The surface this antibody Fv covers on TusD, a sulfurtransferase complex subunit from Pseudomonadota, is built around a largely hydrophobic helix face, bordered by strands, loops and neighbouring helices.

Target sequence: MIYSLLVMSPPASGSSAATAARFAQALIEAGHSIRRVFFLDEGVTCASSLAVFPQDESSGLQAWVDLAERHGVDLVLCVSSALRYGMLDNTEAERHERPCASIHPRFTISGLGQLVDATATSDRLVTFGG

Starting Fv: VH: QVQLQESGPGLVKPSETLSLTCTVSGFSRRNDFIHWVRQAPGKGLEWLGVIILFSYKLYNTPFTSRLTISVDTSKNQFSLKLSSVTAADTAVYYCARTETYGLDHWGQGTLVTVSS VL: EIVLTQSPDFQSVTPKEKVTITCRASQWVSEDLHWYQQKPDQSPKLLIKHASELASGIPSRFSGSGSGTDFTLTINSLEAEDAATYYCQQDFSDPETFGQGTKLEIK

The two are predicted to dock like this:
């Protein structure tokens, strides 16, 4: 089956973002495919390459990066959410005159139309957080 | 198949709250994107907001302080409330759904007049 | 927000002729641009979705093209029933926005 995921919760709050990453890995191990993981609202902070967590905690960033690098999973941030929470790529950082990008390069910034596309091209959409 | 129908009072007094309901029949698994759009007489279309997956809401910026979109999932009823209305809020109000791409299903629209 | 500018605002056209309406976005919208037809006292009706895909039940004389910032709606062999106002709409980014509309009138 073809799945897409919607992640609306931040890695620093509760367990929904970590659960989403584990669910994505389990889908792939079960022989399913993932069309897109779309990050919305506070969920966009999953992409932060600059966040610093206590040593006994994890942002889950590497889990998402592994999914993108090893399995070609498309990781997309909502542009308005990304801007609101300071989640910038090089293009948006320059455009908004910020010193640097703040997201891992495996994430792309795009709009709500990419969530619509994900629902139109997937058998299932599974949501985490909100 | 899928049908949307707006209902609510046609006349609202200034400073009061405009309240509308959109009833969706012929439910589809893809009713995840329910939008509200309005059109002032003789004017173009203005997007007000969307409710995603019966829960997450996005509002057009000028309306964030006055607009509330909600849902009763047991009845497939979506509601719009716009507070502190003025004559500028006189319009035909539509609910619409995205099934695949774009607003592919529209209600008939309901005219709301804001007048003393 | 992304501003959609349609051209022309108004056009009077002879039946059977080809009509072209353009929509230009102020920012990149990929292919997340849709076209609607609205006749007087009616709800808008989706014509073209995702830049170029014909919506269900729409006659094949309608077509769409474009990507990124420049989009075109084409009506081949215009018919009298095509007299209406046409809108483009983007849902690439929030807020979703519509063009100002193009009114077609039949000579």
């Amino acid at each position: 089956m073809i799945y897409s995921l919607l992640v609306m919760s931040p890695p620093a709050s509760g367990s929904s973002a970590a659960t989403a990453a584990r669910f994505a890995q389990a889908l792939i191990e079960a022989g399913h495919s993932i069309r897109r993981v779309f990050f919305l609202d506070e969920g966009v902070t999953c992409a932060s390459s600059l966040a610093v967590f206590p040593q006994d905690e994890s942002s889950g960033l590497q889990a998402w990066v592994d999914l993108a690098e090893r399995h070609g999973v498309d990781l997309v941030l909502c542009v308005s959410s990304a801007l609101r929470y300071g989640m910038l790529d090089n293009t948006e950082a320059e455009r908004h005159e910020r010193p640097c990008a703040s997201i891992h390069p495996r994430f792309t910034i795009s709009g709500l139309g990419q969530l619509v596309d994900a629902t139109a091209t997937s058998d299932r959409l599974v949501t985490f957080g909100g | 198949q899928v049908q949307l129908q707006e209902s609510g009072p046609g006349l609202v007094k200034p400073s009061e709250t405009l309240s509308l309901t959109c009833t969706v029949s012929g439910f589809s698994r893809r009713n995840d994107f329910i939008h509200w759009v309005r059109q002032a007489p003789g004017k173009g279309l203005e997007w007000l907001g969307v409710i995603i997956l019966f829960s997450y809401k996005l509002y057009n910026t000028p309306f964030t302080s006055r607009l509330t979109i909600s849902v009763d999932t047991s009845k497939n009823q979506f509601s719009l409330k716009l507070s502190s209305v003025t004559a500028a809020d006189t319009a035909v109000y539509y609910c619409a759904r995205t099934e695949t791409y774009g607003l592919d299903h529209w209600g008939q629209g309901t005219l709301v007049t804001v007048s003393s | 927000e992304i501003v959609l500018t349609q051209s022309p605002d108004f056009q009077s056209v002879t039946p059977k002729e080809k009509v072209t309406i353009t929509c230009r976005a102020s920012q990149w919208v990929s292919e997340d641009l849709h076209w609607y037809q609205q006749k007087p006292d009616q709800s808008p009706k989706l014509l073209i979705k995702h830049a170029s895909e014909l919506a269900s039940g729409i006659p094949s004389r309608f077509s769409g093209s474009g990507s990124g910032t420049d989009f075109t709606l084409t009506i081949n062999s215009l018919e009298a029933e095509d007299a209406a106002t046409y809108y483009c709409q983007q849902d690439f980014s929030d807020p979703e926005t519509f063009g100002q509309g193009t009114k077609l009138e039949i000579k």

The structures here are computed, and every verdict on binding is a prediction drawn from a modelled interface, not a measurement. Numbering runs sequentially along each chain. Binder residues are marked VH or VL, and unmarked residues belong to TusD.

At the start, VH Phe33, VH Ile52, VH Thr98 and VH Tyr101 lie along the helix that carries Leu112, Leu115, Val116 and Asp117. CDR-L3 meets the stretch from Ser110 to Gly113 that leads into it, and also reaches Ser80.

Round 1 changes VL Ser30 to Asn, at a CDR-L1 position with no lasting target contact. The modelled interface is essentially unchanged, so the start remains the running best. Asn finds no partner either, which probably explains why swapping these polar residues matters so little.

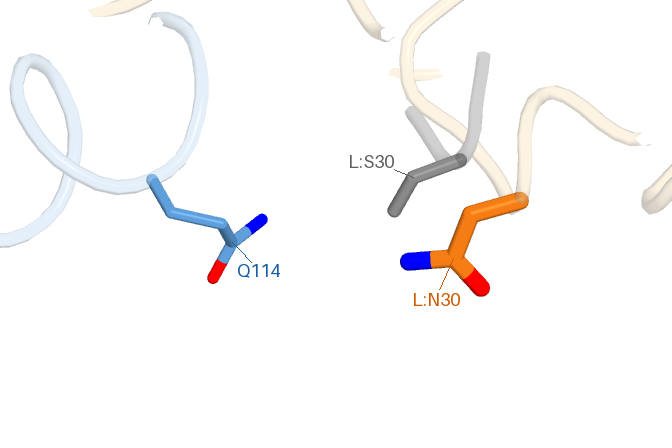
VL Ser30 to Asn near Gln114, with the old side chain in gray, the new one in orange and the target in blue. Dashes in these pictures mark polar contacts in a single prediction; a bond that most other predictions lack is treated as absent in the text.

Round 2 pairs VH Ile52 to Phe in CDR-H2 with VH Tyr101 to Ile in CDR-H3. The original isoleucine rests on Leu112, while the tyrosine hydrogen-bonds to Asp117 and lies against it and Ala120. The variant is a poorer predicted binder. It cannot be placed reliably on TusD, so its contacts are unknown. Ile lacks the hydroxyl for Asp117 and Phe may crowd Leu112, but either could be responsible.

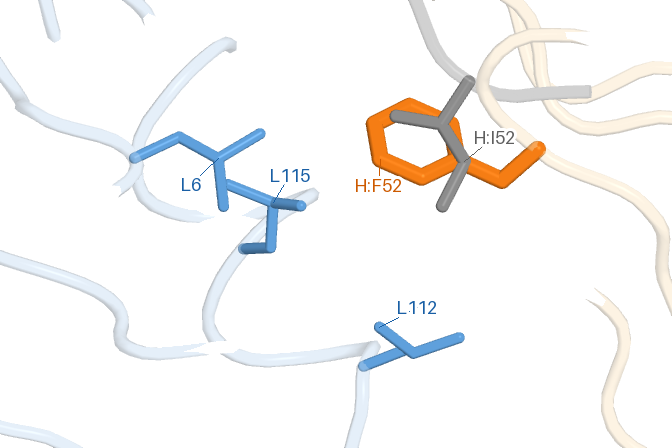
VH Ile52 to Phe, with Leu6, Leu112 and Leu115.

Round 3 combines VH Tyr56 to Leu in CDR-H2 with VL Phe92 to Ser in CDR-L3. The tyrosine covers Leu40 and Asp41; the phenylalanine leans on Ser110 and shares a backbone hydrogen bond with Gly111. The modelled interface deteriorates sharply. No dependable pose emerges, though removing two aromatic rings plausibly sacrifices much buried surface.

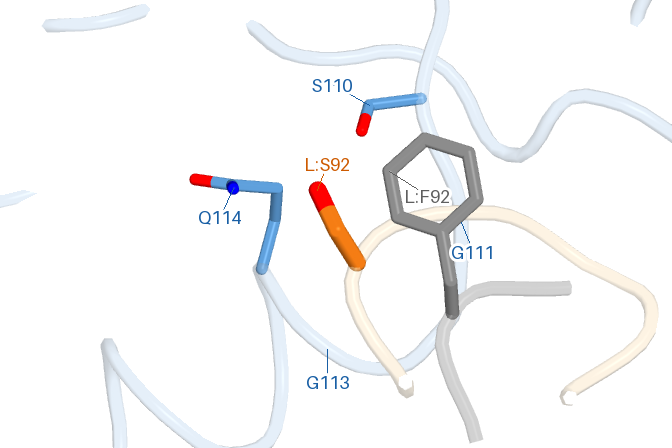
VL Phe92 to Ser, with Ser110, Gly111, Gly113 and Gln114.

Round 4 makes a single replacement at that same contact with Ser110 and Gly111, VL Phe92 to Thr. This gives a poorer predicted binder. Thr keeps the Gly111 bond and adds one from its backbone to Ser110, and VH Ile52 gains Leu115. The packing against Ser110 is gone, however, which suggests the ring is worth more than those additions.

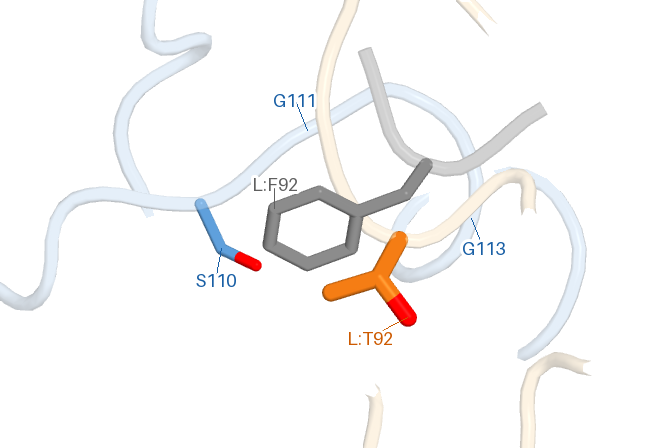
VL Phe92 to Thr beside Ser110, Gly111 and Gly113.

Round 5 takes VL Phe92 to Asn and VL Asp94 to Leu, changing both the ring on Ser110 and a CDR-L3 carboxylate that hydrogen-bonds to Ser80. The result is a far poorer predicted binder, with no trustworthy pose. A leucine side chain cannot accept that bond and Asn offers little packing surface, but their effects cannot be separated.

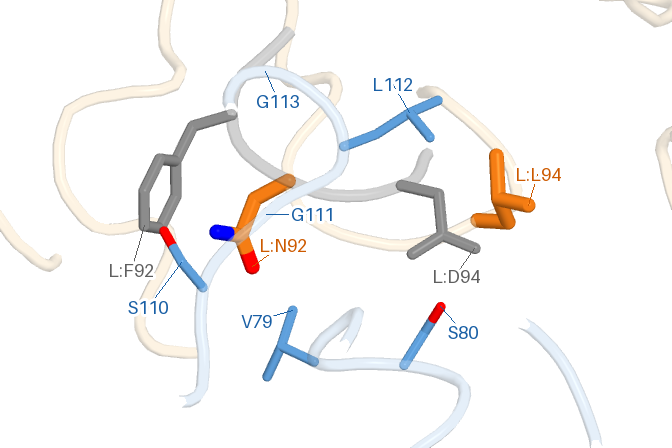
VL Phe92 to Asn and VL Asp94 to Leu, with Val79, Ser80 and Ser110 through Gly113.

Round 6 joins VL Ser30 to Phe with VL Glu96 to Arg. The serine has no regular partner, and the glutamate, in CDR-L3, only grazes Leu112. The modelled interface deteriorates greatly, and the Fv's placement becomes uncertain. Such sparse contacts don't explain the loss; charge reversal near the interface and an exposed ring are both possible causes.

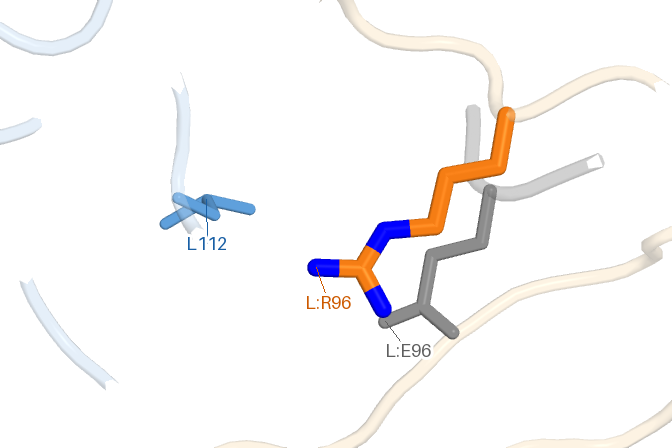
VL Glu96 to Arg next to Leu112.

Round 7 changes VL Phe92 to Pro, again where the ring meets Ser110 and the backbone pairs with Gly111. This is a much poorer predicted binder, and its pose is unresolved. Proline removes the ring and the backbone NH while restricting the loop, so it may disturb packing and hydrogen bonding together.

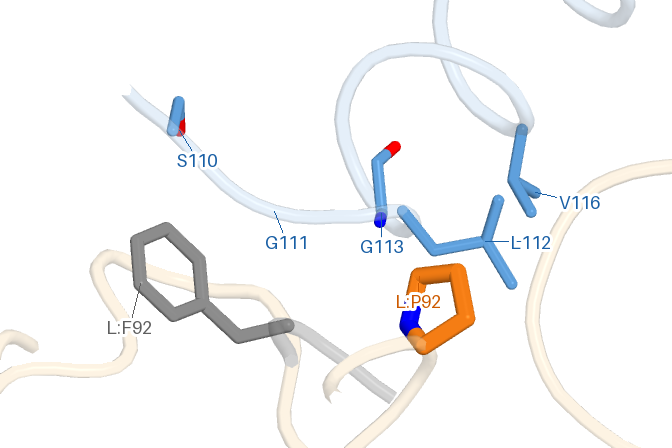
VL Phe92 to Pro laid onto the earlier design's pose, with Ser110 through Gly113 and Val116.

Round 8 changes VL Phe92 to Tyr, at the same contact with Ser110 and Gly111. The modelled interface improves, and this becomes the running best. Tyr lies against Val79, Ser110 and Gly111, although the Gly111 backbone bond drops out. VL Ser93 and the backbone of VL Asp94 gain hydrogen bonds to Ser80. A ring with a polar tip seems to suit this partly polar edge, perhaps by reseating the loop.

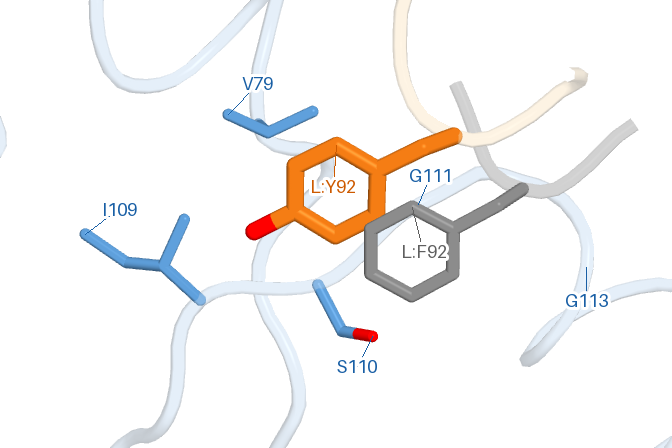
VL Phe92 to Tyr, with Val79, Ile109, Ser110, Gly111 and Gly113.

Round 9 takes VH Tyr101 to Asn, where the tyrosine both touches and hydrogen-bonds to Asp117. The variant is a poorer predicted binder than the running best. Asn merely brushes Gly113 and is probably too short to reach the carboxylate.

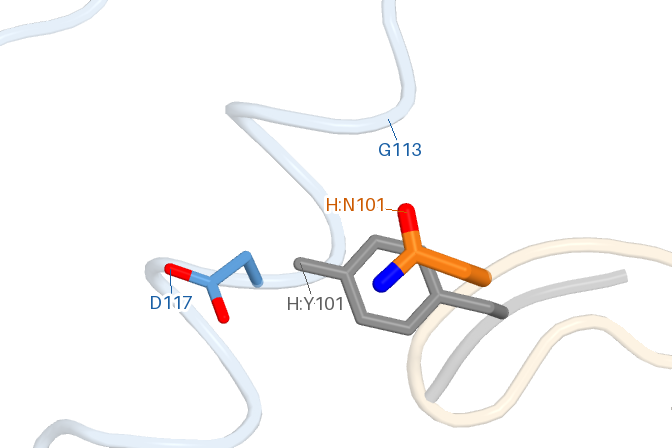
VH Tyr101 to Asn, with Gly113 and Asp117.

Round 10 combines VH Leu53 to Gly with VL Tyr92 to Phe. The CDR-H2 leucine sits on Leu125, and the tyrosine on Val79, Ser110 and Gly111. The modelled interface deteriorates markedly. Gly barely reaches Thr127, whereas Phe keeps the tyrosine's partners and adds a backbone bond with Leu112. Undoing round 8 likely costs something, and losing the leucine's hydrophobic contact may add to it.

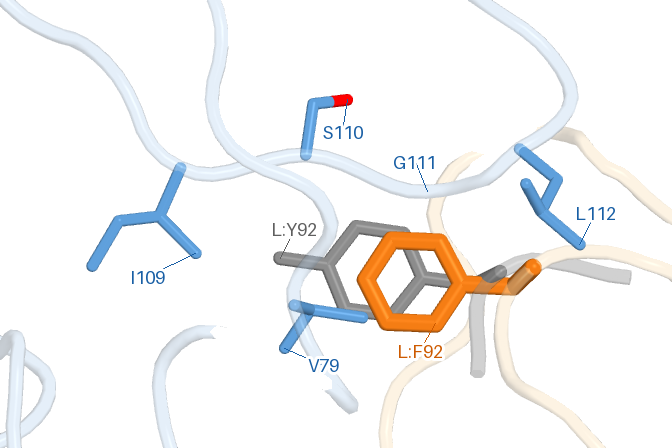
VL Tyr92 to Phe, with Val79 and Ile109 through Leu112.

Round 11 changes VL Asp94 to Ser, where both side chain and backbone hydrogen-bond to Ser80. Predicted binding holds about level, and the running best keeps Asp. Only the backbone bond survives, while VH Phe33 picks up Leu112 and VH Tyr56 picks up Met8. Either the carboxylate contributes little or those gains offset its loss.

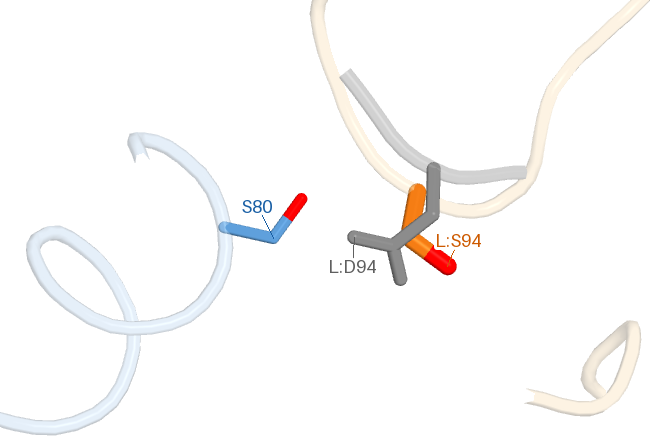
VL Asp94 to Ser beside Ser80.

Round 12 takes VL Asp32 to His, at a CDR-L1 position in faint contact with Gly111. The modelled interface deteriorates. His settles against Gly113 and Asp117, and the pose shifts. Some contacts appear elsewhere, but VL Tyr92 loses its packing against Val79, Ser110 and Gly111, so the trade may be unfavorable overall.

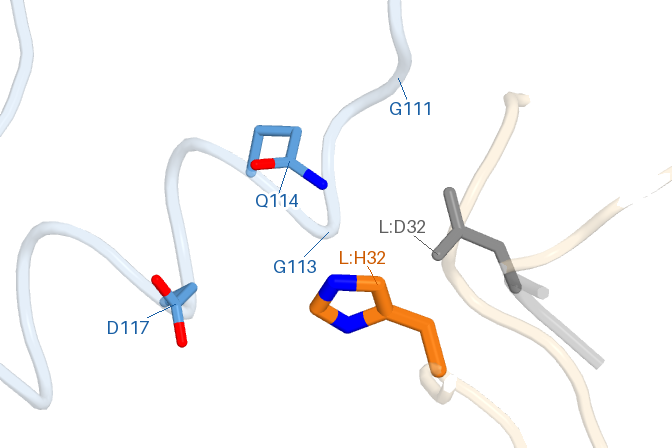
VL Asp32 to His, with Gly111, Gly113, Gln114 and Asp117.

Round 13 pairs VH Asp32 to Leu in CDR-H1 with VH Leu58 to Ile in CDR-H2. The aspartate has no stable contact, and the original leucine skims Leu112. Together they make a better predicted binder, and both are carried forward. VH Leu32 now rests on Thr119, VH Ile58 still skims Leu112, and VH Tyr56 gains Met8. Extra nonpolar coverage of the helix is a plausible reason, but neither replacement is tested alone.

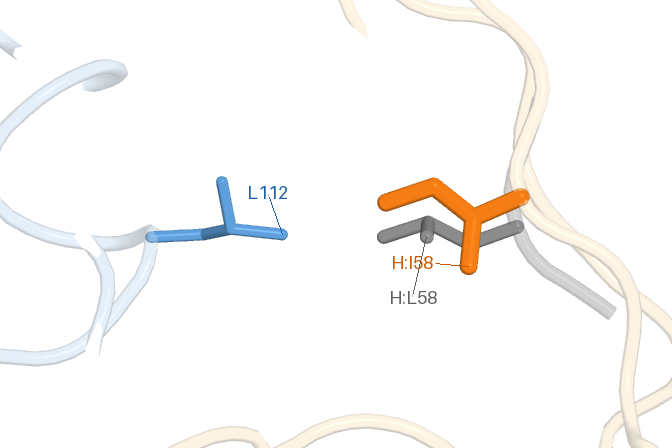
VH Leu58 to Ile next to Leu112.

Round 14 changes VL Asp32 to Tyr, where the aspartate still only grazes Gly111. The modelled interface improves, giving a new running best. Tyr lies across Gly113, Gln114 and Asp117 and hydrogen-bonds to Gln114. The pose shifts, bringing VH Phe33 and VH Val50 onto Leu112 and letting VH Tyr56 bond to Ser81, while contacts with Leu125, Met8 and Val79 are lost. His also supplies a ring here, so tyrosine's reach to Gln114 may be the difference, although the two are tested in different backgrounds.

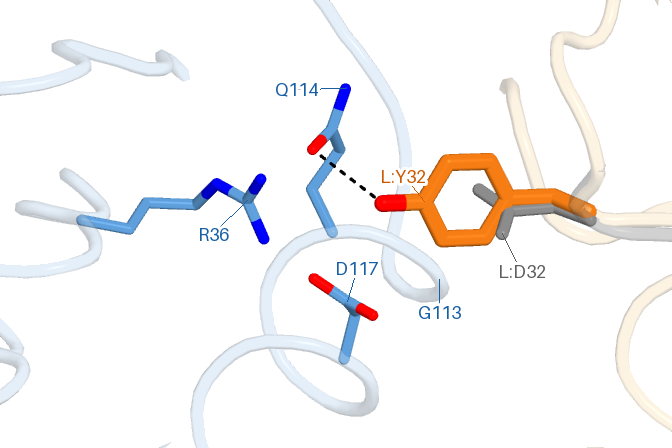
VL Asp32 to Tyr, with the old binder laid onto the new pose, near Arg36, Gly113, Gln114 and Asp117.

Round 15 takes VL Ser93 to Leu, at a CDR-L3 position that now lightly touches Val79 and Gly111. The outcome is a poorer predicted binder, so Ser stays. Leu presses against Val79 and Ser110, but VL Asp94 loses its hydrogen bond to the backbone of Ser80. The added bulk may nudge the loop out of place.

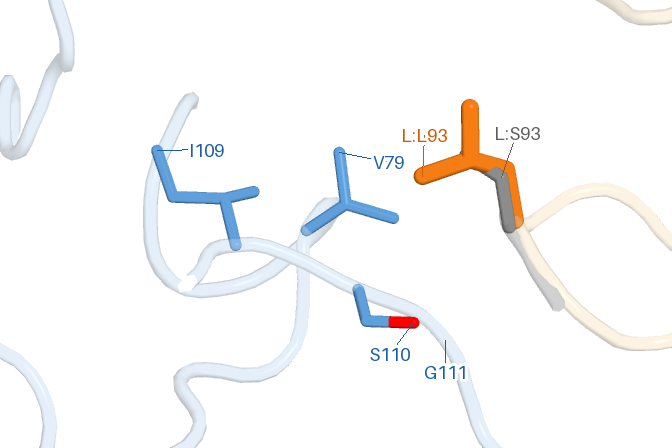
VL Ser93 to Leu, with Val79, Ile109, Ser110 and Gly111.

The overall best is the round 14 design, a far better predicted binder than the start. It carries VH Asp32 to Leu, VH Leu58 to Ile, VL Asp32 to Tyr and VL Phe92 to Tyr.

Final Fv: VH: QVQLQESGPGLVKPSETLSLTCTVSGFSRRNLFIHWVRQAPGKGLEWLGVIILFSYKIYNTPFTSRLTISVDTSKNQFSLKLSSVTAADTAVYYCARTETYGLDHWGQGTLVTVSS VL: EIVLTQSPDFQSVTPKEKVTITCRASQWVSEYLHWYQQKPDQSPKLLIKHASELASGIPSRFSGSGSGTDFTLTINSLEAEDAATYYCQQDYSDPETFGQGTKLEIK

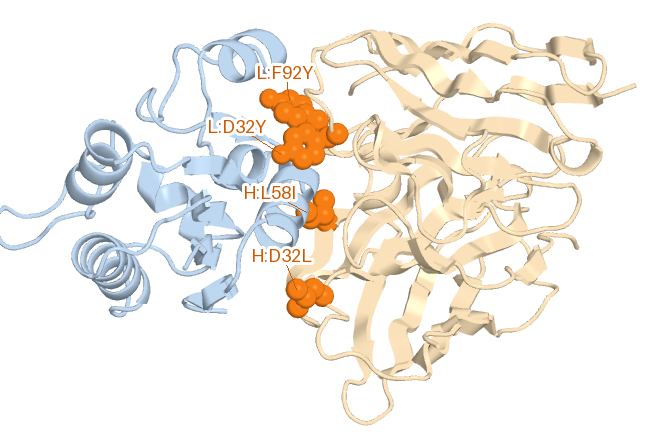
The whole final complex, with TusD in pale blue, the Fv in pale orange and the side chains that differ from the start as orange spheres.

For this target, the predictions favor a nonpolar centre surrounded by tyrosines. VH Phe33, VH Val50, VH Ile52 and VH Thr98 together cover Leu112, Leu115 and Val116, while VH Leu53 reaches Leu6. The aliphatic VH Leu32 and VH Ile58 are favored as a pair. Around that centre, long aromatic side chains both pack and hydrogen-bond: VH Tyr101 at Asp117, VL Tyr32 at Gln114, and VH Tyr56 at Leu40, Asp41 and Ser81.

In CDR-L3, VL Asp91 and VL Tyr92 pair with the target backbone at Gly113 and Gly111. Tyr is the best residue tried at VL position 92, even though its final contacts run through the backbone. Small polar residues suit the next positions, with Ser preferred to Leu at VL 93 and either Asp or Ser tolerated at VL 94.

The predictions argue against Thr or Pro at VL 92, shortening VH Tyr101, and His at VL 32. Gly at VH 53 and Arg at VL 96 are also suspect, though seen only in pairs. Above all, they favor judging a new contact together with what the rest of the interface gives up to make it.